The target was intraflagellar transport protein 22 homolog from Panagrolaimidae.

Target sequence: MSFESKNKVKILVVGPAKCGKTCISSYVADTTEFANKEYRPTKGVRILELESADFRIPDRQSERIIELWDCSGDKKYESSWPALRLGAMGAVLVADPEKTSGEELLLWFNEFVVKIGLKLDHVMVLLHHTSERTNDSAIADFRLPQQMSGIYTVPSNIDHEGESLKTEFNRFLMQLFADAN

Starting antibody Fv, with heavy chain (HC) and light chain (LC) each numbered sequentially: VH: QVHLVQSGSELKKPGASVKVSCKASGYTFDDYSIKWVRQAPGQGLEWMGWIFPKYGIPAYAQGFTGRFVFSLDTSVDTAFLEISSLKTEDTGIYYCATEPSGSPRRLLPNDQLEIVWGRGTLVTVSS VL: QSVLTQPPSASGTPGQSVNISCSGSSSNIGDFEVYWYQQLPGTAPKLLIYRNDERASGVPDRFSGSKSDTSASLAISGLRSEDEADYYCATYDVKSSTNLFGGGTKLTVL

The two are predicted to dock like this:
Amino acid sequence: MSFESKNKVKILVVGPAKCGKTCISSYVADTTEFANKEYRPTKGVRILELESADFRIPDRQSERIIELWDCSGDKKYESSWPALRLGAMGAVLVADPEKTSGEELLLWFNEFVVKIGLKLDHVMVLLHHTSERTNDSAIADFRLPQQMSGIYTVPSNIDHEGESLKTEFNRFLMQLFADAN
Amino acid sequence: QVHLVQSGSELKKPGASVKVSCKASGYTFDDYSIKWVRQAPGQGLEWMGWIFPKYGIPAYAQGFTGRFVFSLDTSVDTAFLEISSLKTEDTGIYYCATEPSGSPRRLLPNDQLEIVWGRGTLVTVSS
Amino acid sequence: QSVLTQPPSASGTPGQSVNISCSGSSSNIGDFEVYWYQQLPGTAPKLLIYRNDERASGVPDRFSGSKSDTSASLAISGLRSEDEADYYCATYDVKSSTNLFGGGTKLTVL
Repeated sequence: MSFESKNKVKILVVGPAKCGKTCISSYVADTTEFANKEYRPTKGVRILELESADFRIPDRQSERIIELWDCSGDKKYESSWPALRLGAMGAVLVADPEKTSGEELLLWFNEFVVKIGLKLDHVMVLLHHTSERTNDSAIADFRLPQQMSGIYTVPSNIDHEGESLKTEFNRFLMQLFADAN
Repeated sequence: QVHLVQSGSELKKPGASVKVSCKASGYTFDDYSIKWVRQAPGQGLEWMGWIFPKYGIPAYAQGFTGRFVFSLDTSVDTAFLEISSLKTEDTGIYYCATEPSGSPRRLLPNDQLEIVWGRGTLVTVSS
Repeated sequence: QSVLTQPPSASGTPGQSVNISCSGSSSNIGDFEVYWYQQLPGTAPKLLIYRNDERASGVPDRFSGSKSDTSASLAISGLRSEDEADYYCATYDVKSSTNLFGGGTKLTVL
């Protein structure tokens, strides 16, 4: 089998519907002038392409293409999930801590991390607030299930902390590329 | 108060089917998983898997992906375990459990971690 | 496969302290939080300890948990006759993608 996929790193962006996945994916993609978009509405996915050269990756592998697969959280696309997760090298789980319990994230973790055997340090949780960053009690009360213990978890609010989101995403990519070497 | 009420004991022959119920009350059923645990006679506890009611999508532990089916009737806040093609090795007590604390929808300070268990349903499979 | 190993039995007299061990691996206890359950004879299990060392609601402070490397321990001080039960450790195991229970420890209070 050809290894042309060595130049592409597929990262899933998954989680419950209406938790801000599309906004986060678009925001990260807009920080690169070379991002491309592909939308497959019958599968409930939007594919954004980023160049690794826009992130400070220490090796000469900075010429890799990063594909963000922004997957719909709508259950009606469940039949597409096996195809969407195939070949992913990392995952970003997005949840709104005011709307989503940690146990709800476990479904997404099981379907998109466990079923393809991703390492836990290739997984990141974003607790996204779409309207207000001042709801610190919802973030403080949020508890991941024991199955997700130790997964790197960050709060995210694009309106106030967008630079922090890009920094955290860059750290995630650096860790992913370090292990993929 | 959170309660899980399980159906009564079952006596079945090999090859038959059984459906155990687990009725929940005292919390928002849709928001928390129902977990299933088996205990064979004189043996320890064994995780079977779980189902998350909001989506109705089950997850089965290894060894439970065939004859065991988790399902729901959310109109009456009830989870079900169905075992088909019963074998004598299926004899045991079947527990449901839930963990309705941790990340409440409201900002109510009821975040002590508890796992609430049903009393168990004894399923006996013998010729 | 992945196994959580507990001694099959333990014993003590009223007022003594006892420790119940739980040995695992880096794929379970090493990376994941340990829970402890008590099962009194003829009853459903009851959560004692979660997140390695936190007591569940209503659990007396004479029960405590700890974890080091790939092992966990449940300590019971001031033993009482009502502590006679089976005790199970539990955690997640990434190798088998499932929760695991230890084999259980039957505690006898003499």

All structures and changes in binding described here were computed, and none was measured.

The first step, HC P100L + R106H, was predicted to strengthen binding. Both positions lay in CDR-H3, and neither made lasting contact with the target before or after, so the contacts did not explain the gain. Replacing a proline and an arginine may have altered the loop's shape or charge. Both substitutions entered the template.

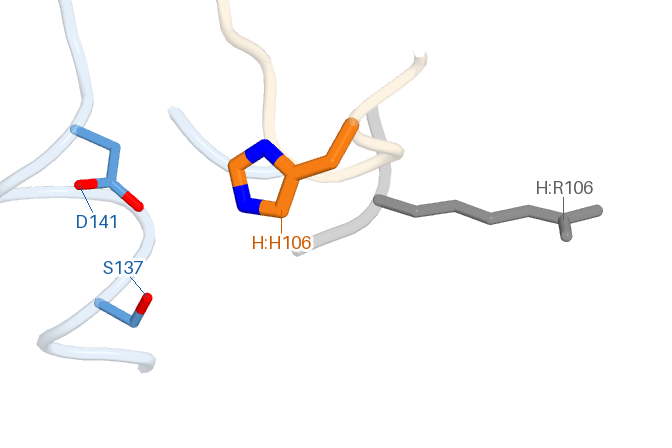
HC R106H near target S137 and D141, with the old binder overlaid on the new pose, the old side chain gray, the new one orange and target residues blue. The close-ups each come from a single predicted structure, whose polar contacts are dashed; the text follows the consensus of the predictions, so the two can differ.

HC K35H + K54Y + LC Y35N was predicted to be very harmful, and the template was kept. HC K35 had formed a salt bridge with target E103, HC K54 another with target E104, and LC Y35 had rested against target Q146. The variant could not be placed reliably on the target. Losing the lysines' positive charge beside these glutamates was a plausible cause, although the LC substitution could also have contributed.

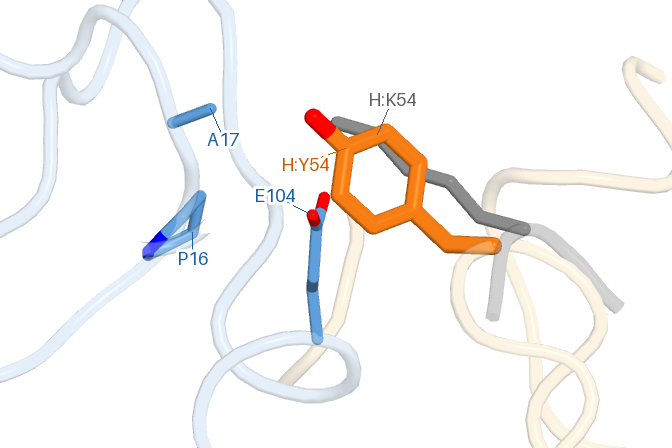
HC K54Y overlaid on the earlier pose, with target P16, A17 and E104.

A large weakening of binding was predicted for HC S33N + F52D + N110V, which was set aside. HC S33 had hydrogen-bonded to target E103, HC F52 had lain against target E103 and E104, and HC N110 had touched target D141. No dependable complex emerged. An aspartate beside the glutamates might have been repelled, but its effect could not be separated from the others.

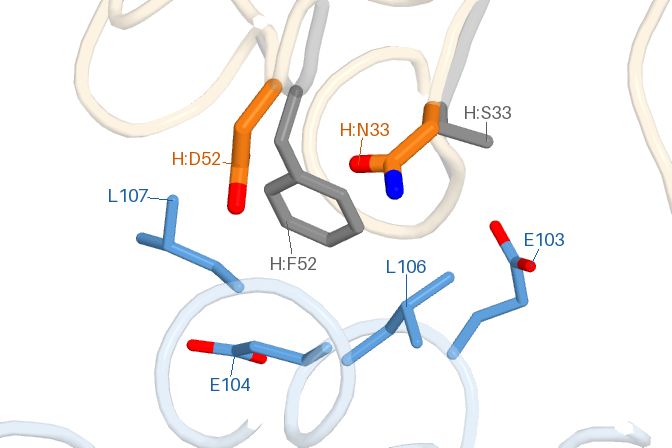
HC F52D + S33N overlaid on the earlier pose, with target E103, E104, L106 and L107.

HC Y55D + E99T was also predicted to weaken binding greatly and was dropped. HC Y55, in CDR-H2, had contacted target E104, L107 and W108, with a hydrogen bond to E104 and a backbone one to K75. Aspartate offered little surface for this partly hydrophobic site. Removing HC E99 should have eased a like-charge encounter with target E103, yet the variant's position on the target was uncertain.

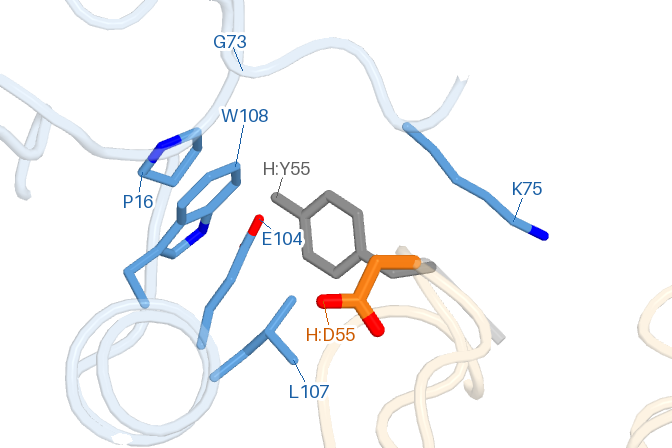
HC Y55D overlaid on the earlier pose, with target K75, E104, L107 and W108.

The next step, LC E33S + Y35W, was predicted to be severely harmful, leaving the template unchanged. In CDR-L1, E33 had made a backbone hydrogen bond to target Q146 and touched target S149, while Y35 had lain against Q146. Serine may have been too short or tryptophan too bulky, but there was no trustworthy model to distinguish these possibilities.

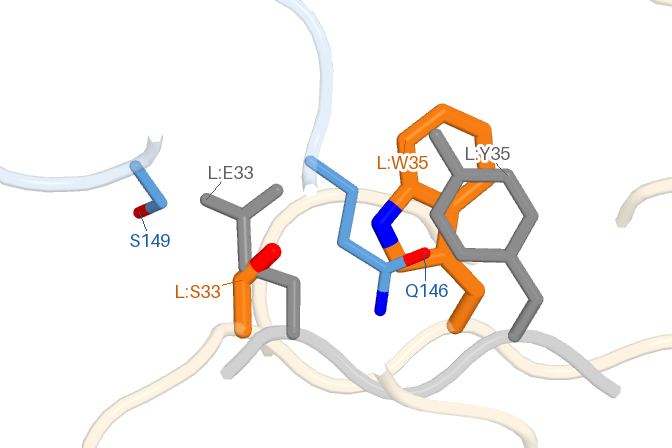
LC E33S + Y35W, with target Q146 and S149.

HC P104F was predicted to be helpful and was carried forward. The CDR-H3 proline had touched target P97, E98 and A138, whereas the phenylalanine lay along target K99, T100 and S101. Neighbouring HC S103 also gained contact with target D141, including a hydrogen bond to its backbone. The broad ring probably fitted this target loop better, and removing proline may have let CDR-H3 resettle.

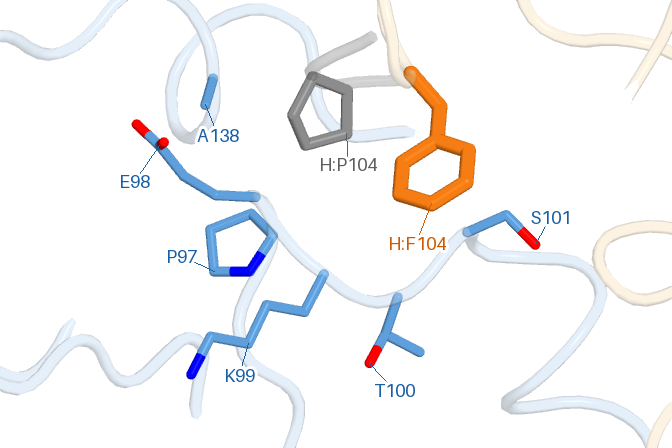
HC P104F, with target P97, E98, K99, T100, S101 and A138.

For HC W50F + K54T, the prediction was much weaker binding, and neither was kept. HC W50 had covered target L106, L107 and N110, a largely nonpolar helical patch suited to a big ring. The step shrank that ring and removed the charge with which HC K54 paired with target E104. Either loss might explain why no reliable binding mode was found.

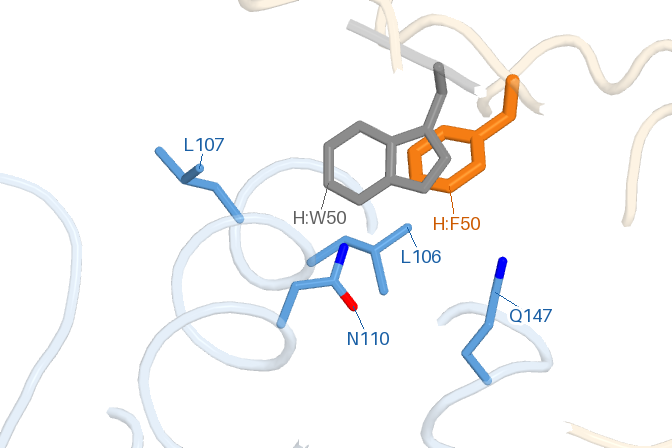
HC W50F, with target L106, L107, N110 and Q147.

HC D111E + LC Y92V was predicted to do substantial harm and was discarded. HC D111 had formed a salt bridge with target R143, and LC Y92, in CDR-L3, had rested on target Q147. Glutamate preserved the charge but lengthened its reach, while valine gave up the aromatic face. The resulting complex was too uncertain to show which mattered.

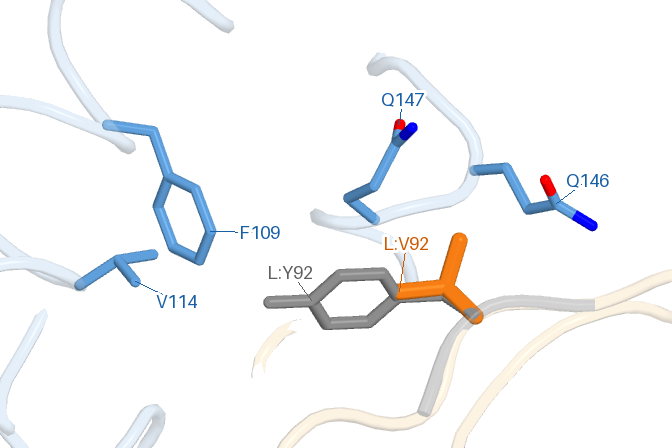
LC Y92V overlaid on the earlier pose, with target F109, V114, Q146 and Q147.

Binding was predicted to weaken sharply with HC Y55V + E99H, so the template stood. By then HC Y55 contacted target K75, E104, L107 and W108, and also hydrogen-bonded to W108. Valine had neither its reach nor its hydroxyl, and the variant lacked a credible placement. Again, removing the acid near target E103 did not make up for whatever was lost.

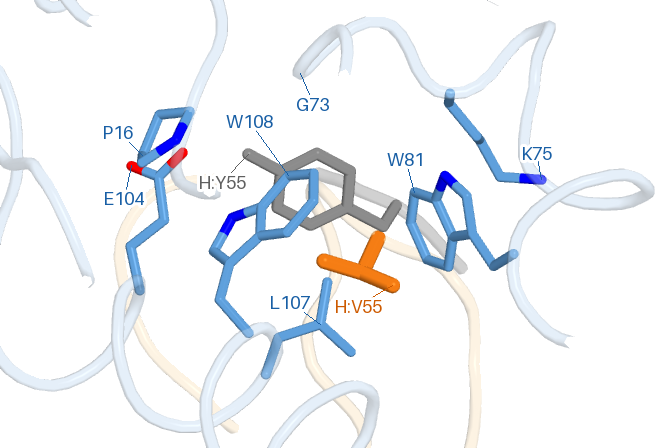
HC Y55V overlaid on the earlier pose, with target K75, E104, L107 and W108.

HC E114K was predicted to be harmless, with binding about the same. Neither glutamate nor lysine at this CDR-H3 position made persistent target contact, which fitted the tolerance of a charge reversal. It was not adopted at this step.

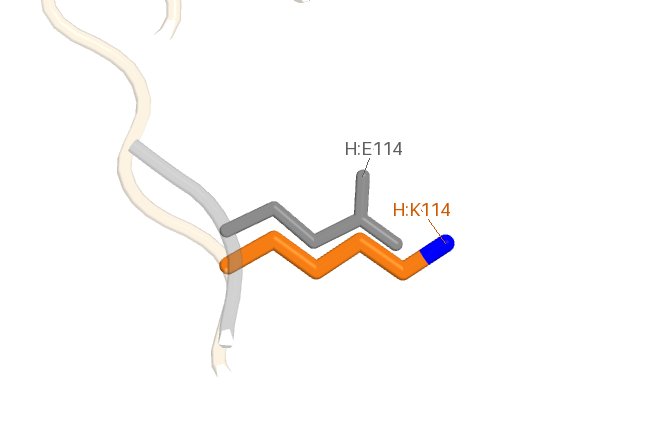
HC E114K, with no target residue close enough to be drawn.

HC W50F + F104T was predicted to weaken binding and was not retained. HC F50 still reached target L106 but lost L107 and N110, and HC T104 kept no stable contact in place of those with target K99, T100 and S101. HC S103 also let go of target D141, and HC Y55 lost its hydrogen bond to target W108. Both smaller side chains covered less of the target, so both probably contributed.

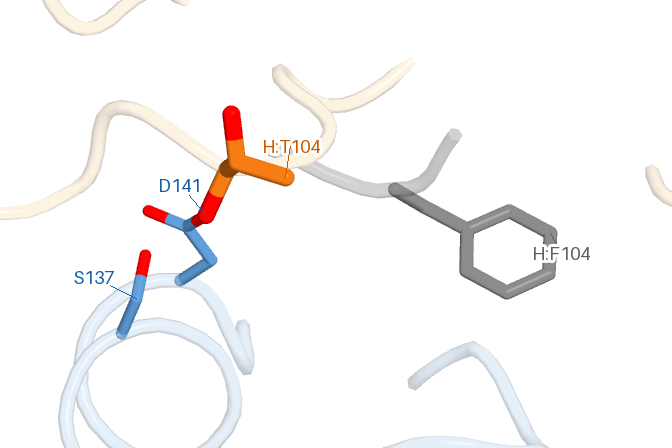
HC F104T, with the old binder overlaid on the new pose near target S137 and D141.

On its own, HC F52A was predicted to be highly harmful, and the template kept F52. The ring had lain against target E103 and E104, and with only a methyl group there the complex could not be modelled with confidence. In this template, the ring apparently supplied packing or CDR-H2 support that nothing else replaced.

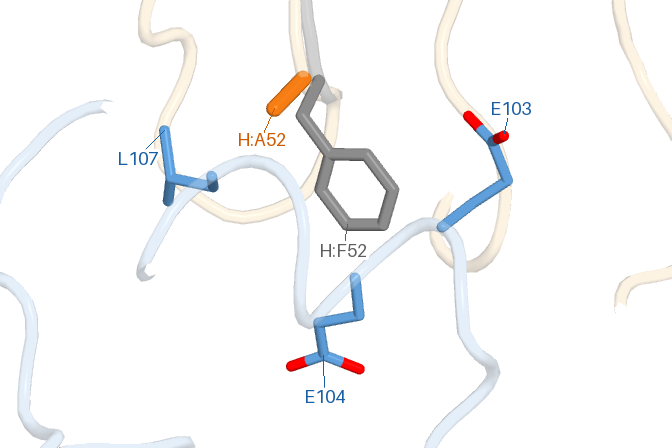
HC F52A overlaid on the earlier pose, with target E103, E104 and L107.

HC Y32F + Y55L + LC Y35L was predicted to weaken binding drastically and was abandoned. These tyrosines had contacted target E103, the site around target L107 and W108, and target Q146, respectively. Each replacement lacked a hydroxyl, and no convincing complex remained. Aspartate, valine and leucine at HC 55 had now all accompanied large predicted losses, suggesting a need for tyrosine, though none was tested alone.

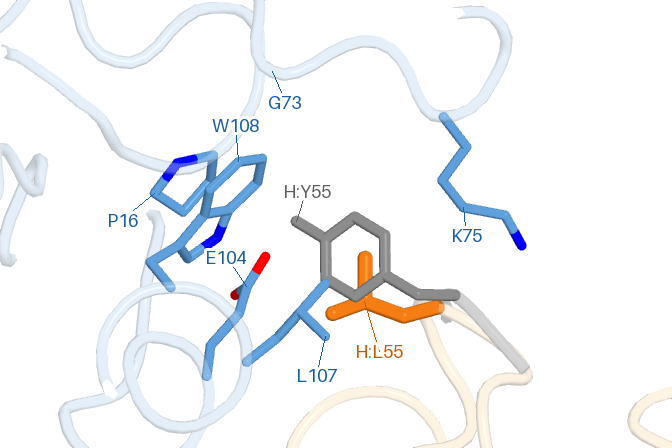
HC Y55L, with target K75, E104, L107 and W108.

A heavy loss of binding was predicted for HC I57V + LC S97Y, and the template stayed. HC I57 had nestled against target E78, W81 and L107, while LC S97 had only grazed target V114. Valine may have left a gap, or tyrosine may have crowded the edge of the interface. The modelled arrangement was too doubtful to decide.

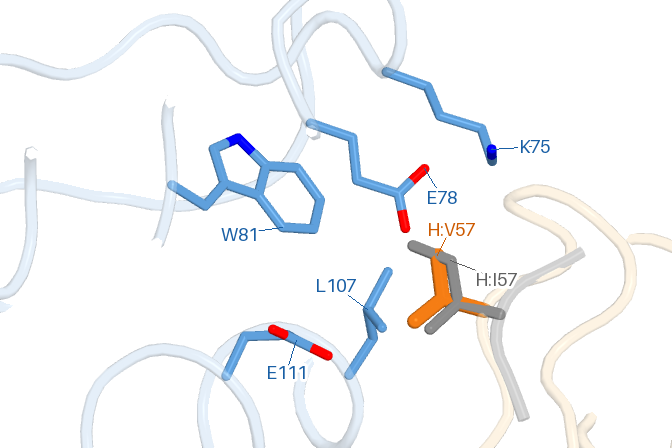
HC I57V, with target E78, W81 and L107.

HC S33Q + I57L + LC Y92T was likewise predicted to be very harmful and went no further. It lengthened the hydrogen-bond partner of target E103, changed the branching against target W81 and L107, and removed the ring beside target Q147. The variant had no well-defined placement. Each position had featured in an earlier predicted loss, but always alongside other substitutions.

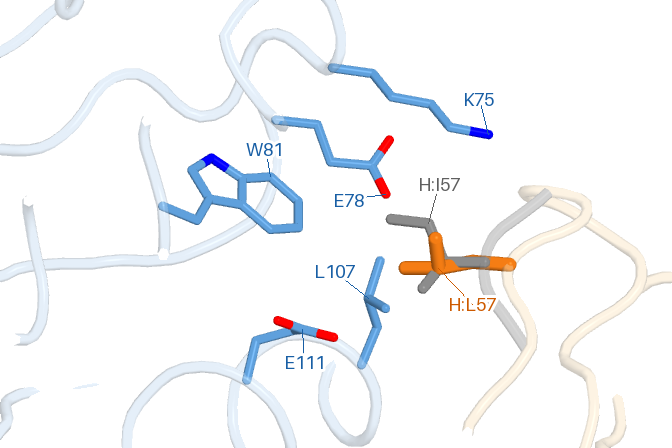
HC I57L, with target E78, W81 and L107.

HC F52A + E114K + LC F32M was predicted to strengthen binding, and all three entered the template. HC A52 touched target L107 instead of E103 and E104. HC Y55 gained contact with target W81 and a hydrogen bond to the backbone of target G73, while losing its contacts with E104 and its hydrogen bond to W108. HC D31 came near the like-charged target E104. LC M32 kept the phenylalanine's contacts with target L120 and Q147, and HC K114 still had no lasting partner.

Alone, HC F52A had been predicted to be very harmful and HC E114K neutral, so the gain depended on context. Flexible methionine may have allowed a slightly different seating, but it was never isolated and the contacts did not settle the cause.

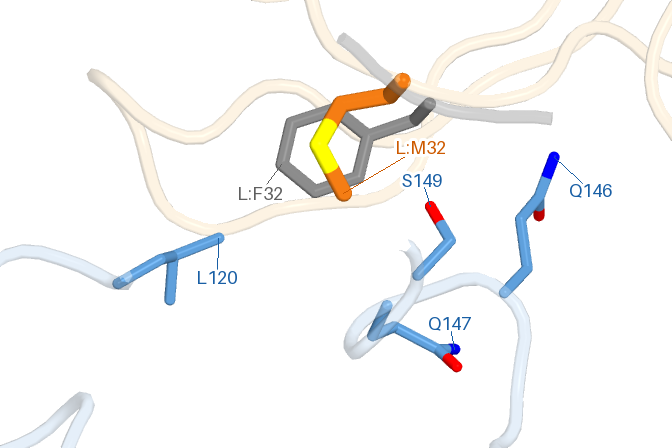
LC F32M, with target L120, Q146, Q147 and S149.

The best design carried HC F52A + P100L + P104F + R106H + E114K + LC F32M. It had a confidently modelled interface and was predicted to bind far more strongly than the start.

Final sequence: VH: QVHLVQSGSELKKPGASVKVSCKASGYTFDDYSIKWVRQAPGQGLEWMGWIAPKYGIPAYAQGFTGRFVFSLDTSVDTAFLEISSLKTEDTGIYYCATELSGSFRHLLPNDQLKIVWGRGTLVTVSS VL: QSVLTQPPSASGTPGQSVNISCSGSSSNIGDMEVYWYQQLPGTAPKLLIYRNDERASGVPDRFSGSKSDTSASLAISGLRSEDEADYYCATYDVKSSTNLFGGGTKLTVL

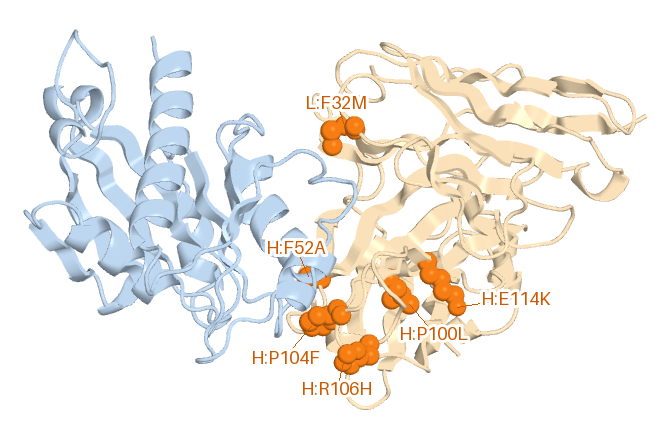
The whole final complex, with the target pale blue, the binder pale orange and side chains that differ from the start as orange spheres.

Overall, the predictions favored lysines at HC 35 and 54 to meet target E103 and E104, with a small hydrogen-bonding serine at HC 33. Beside them, the patch around target W81, L106, L107 and W108 suited HC W50, Y55 and I57. In CDR-H3, they favored phenylalanine at HC 104 against target K99 to S101, the only gain from a lone substitution, and aspartate at HC 111 against target R143. On the LC, tyrosines at 35 and 92 suited target Q146 and Q147, with a nonpolar residue at 32 beside target L120.

The predictions argued against removing those charges, shrinking the rings at HC 50, 55 and 104, or adding an acid near target E103 and E104, although this evidence came from combined substitutions. Even conservative swaps at the interface appeared in steps with large predicted losses, and alanine at HC 52 was favored only together with HC K114 and LC M32.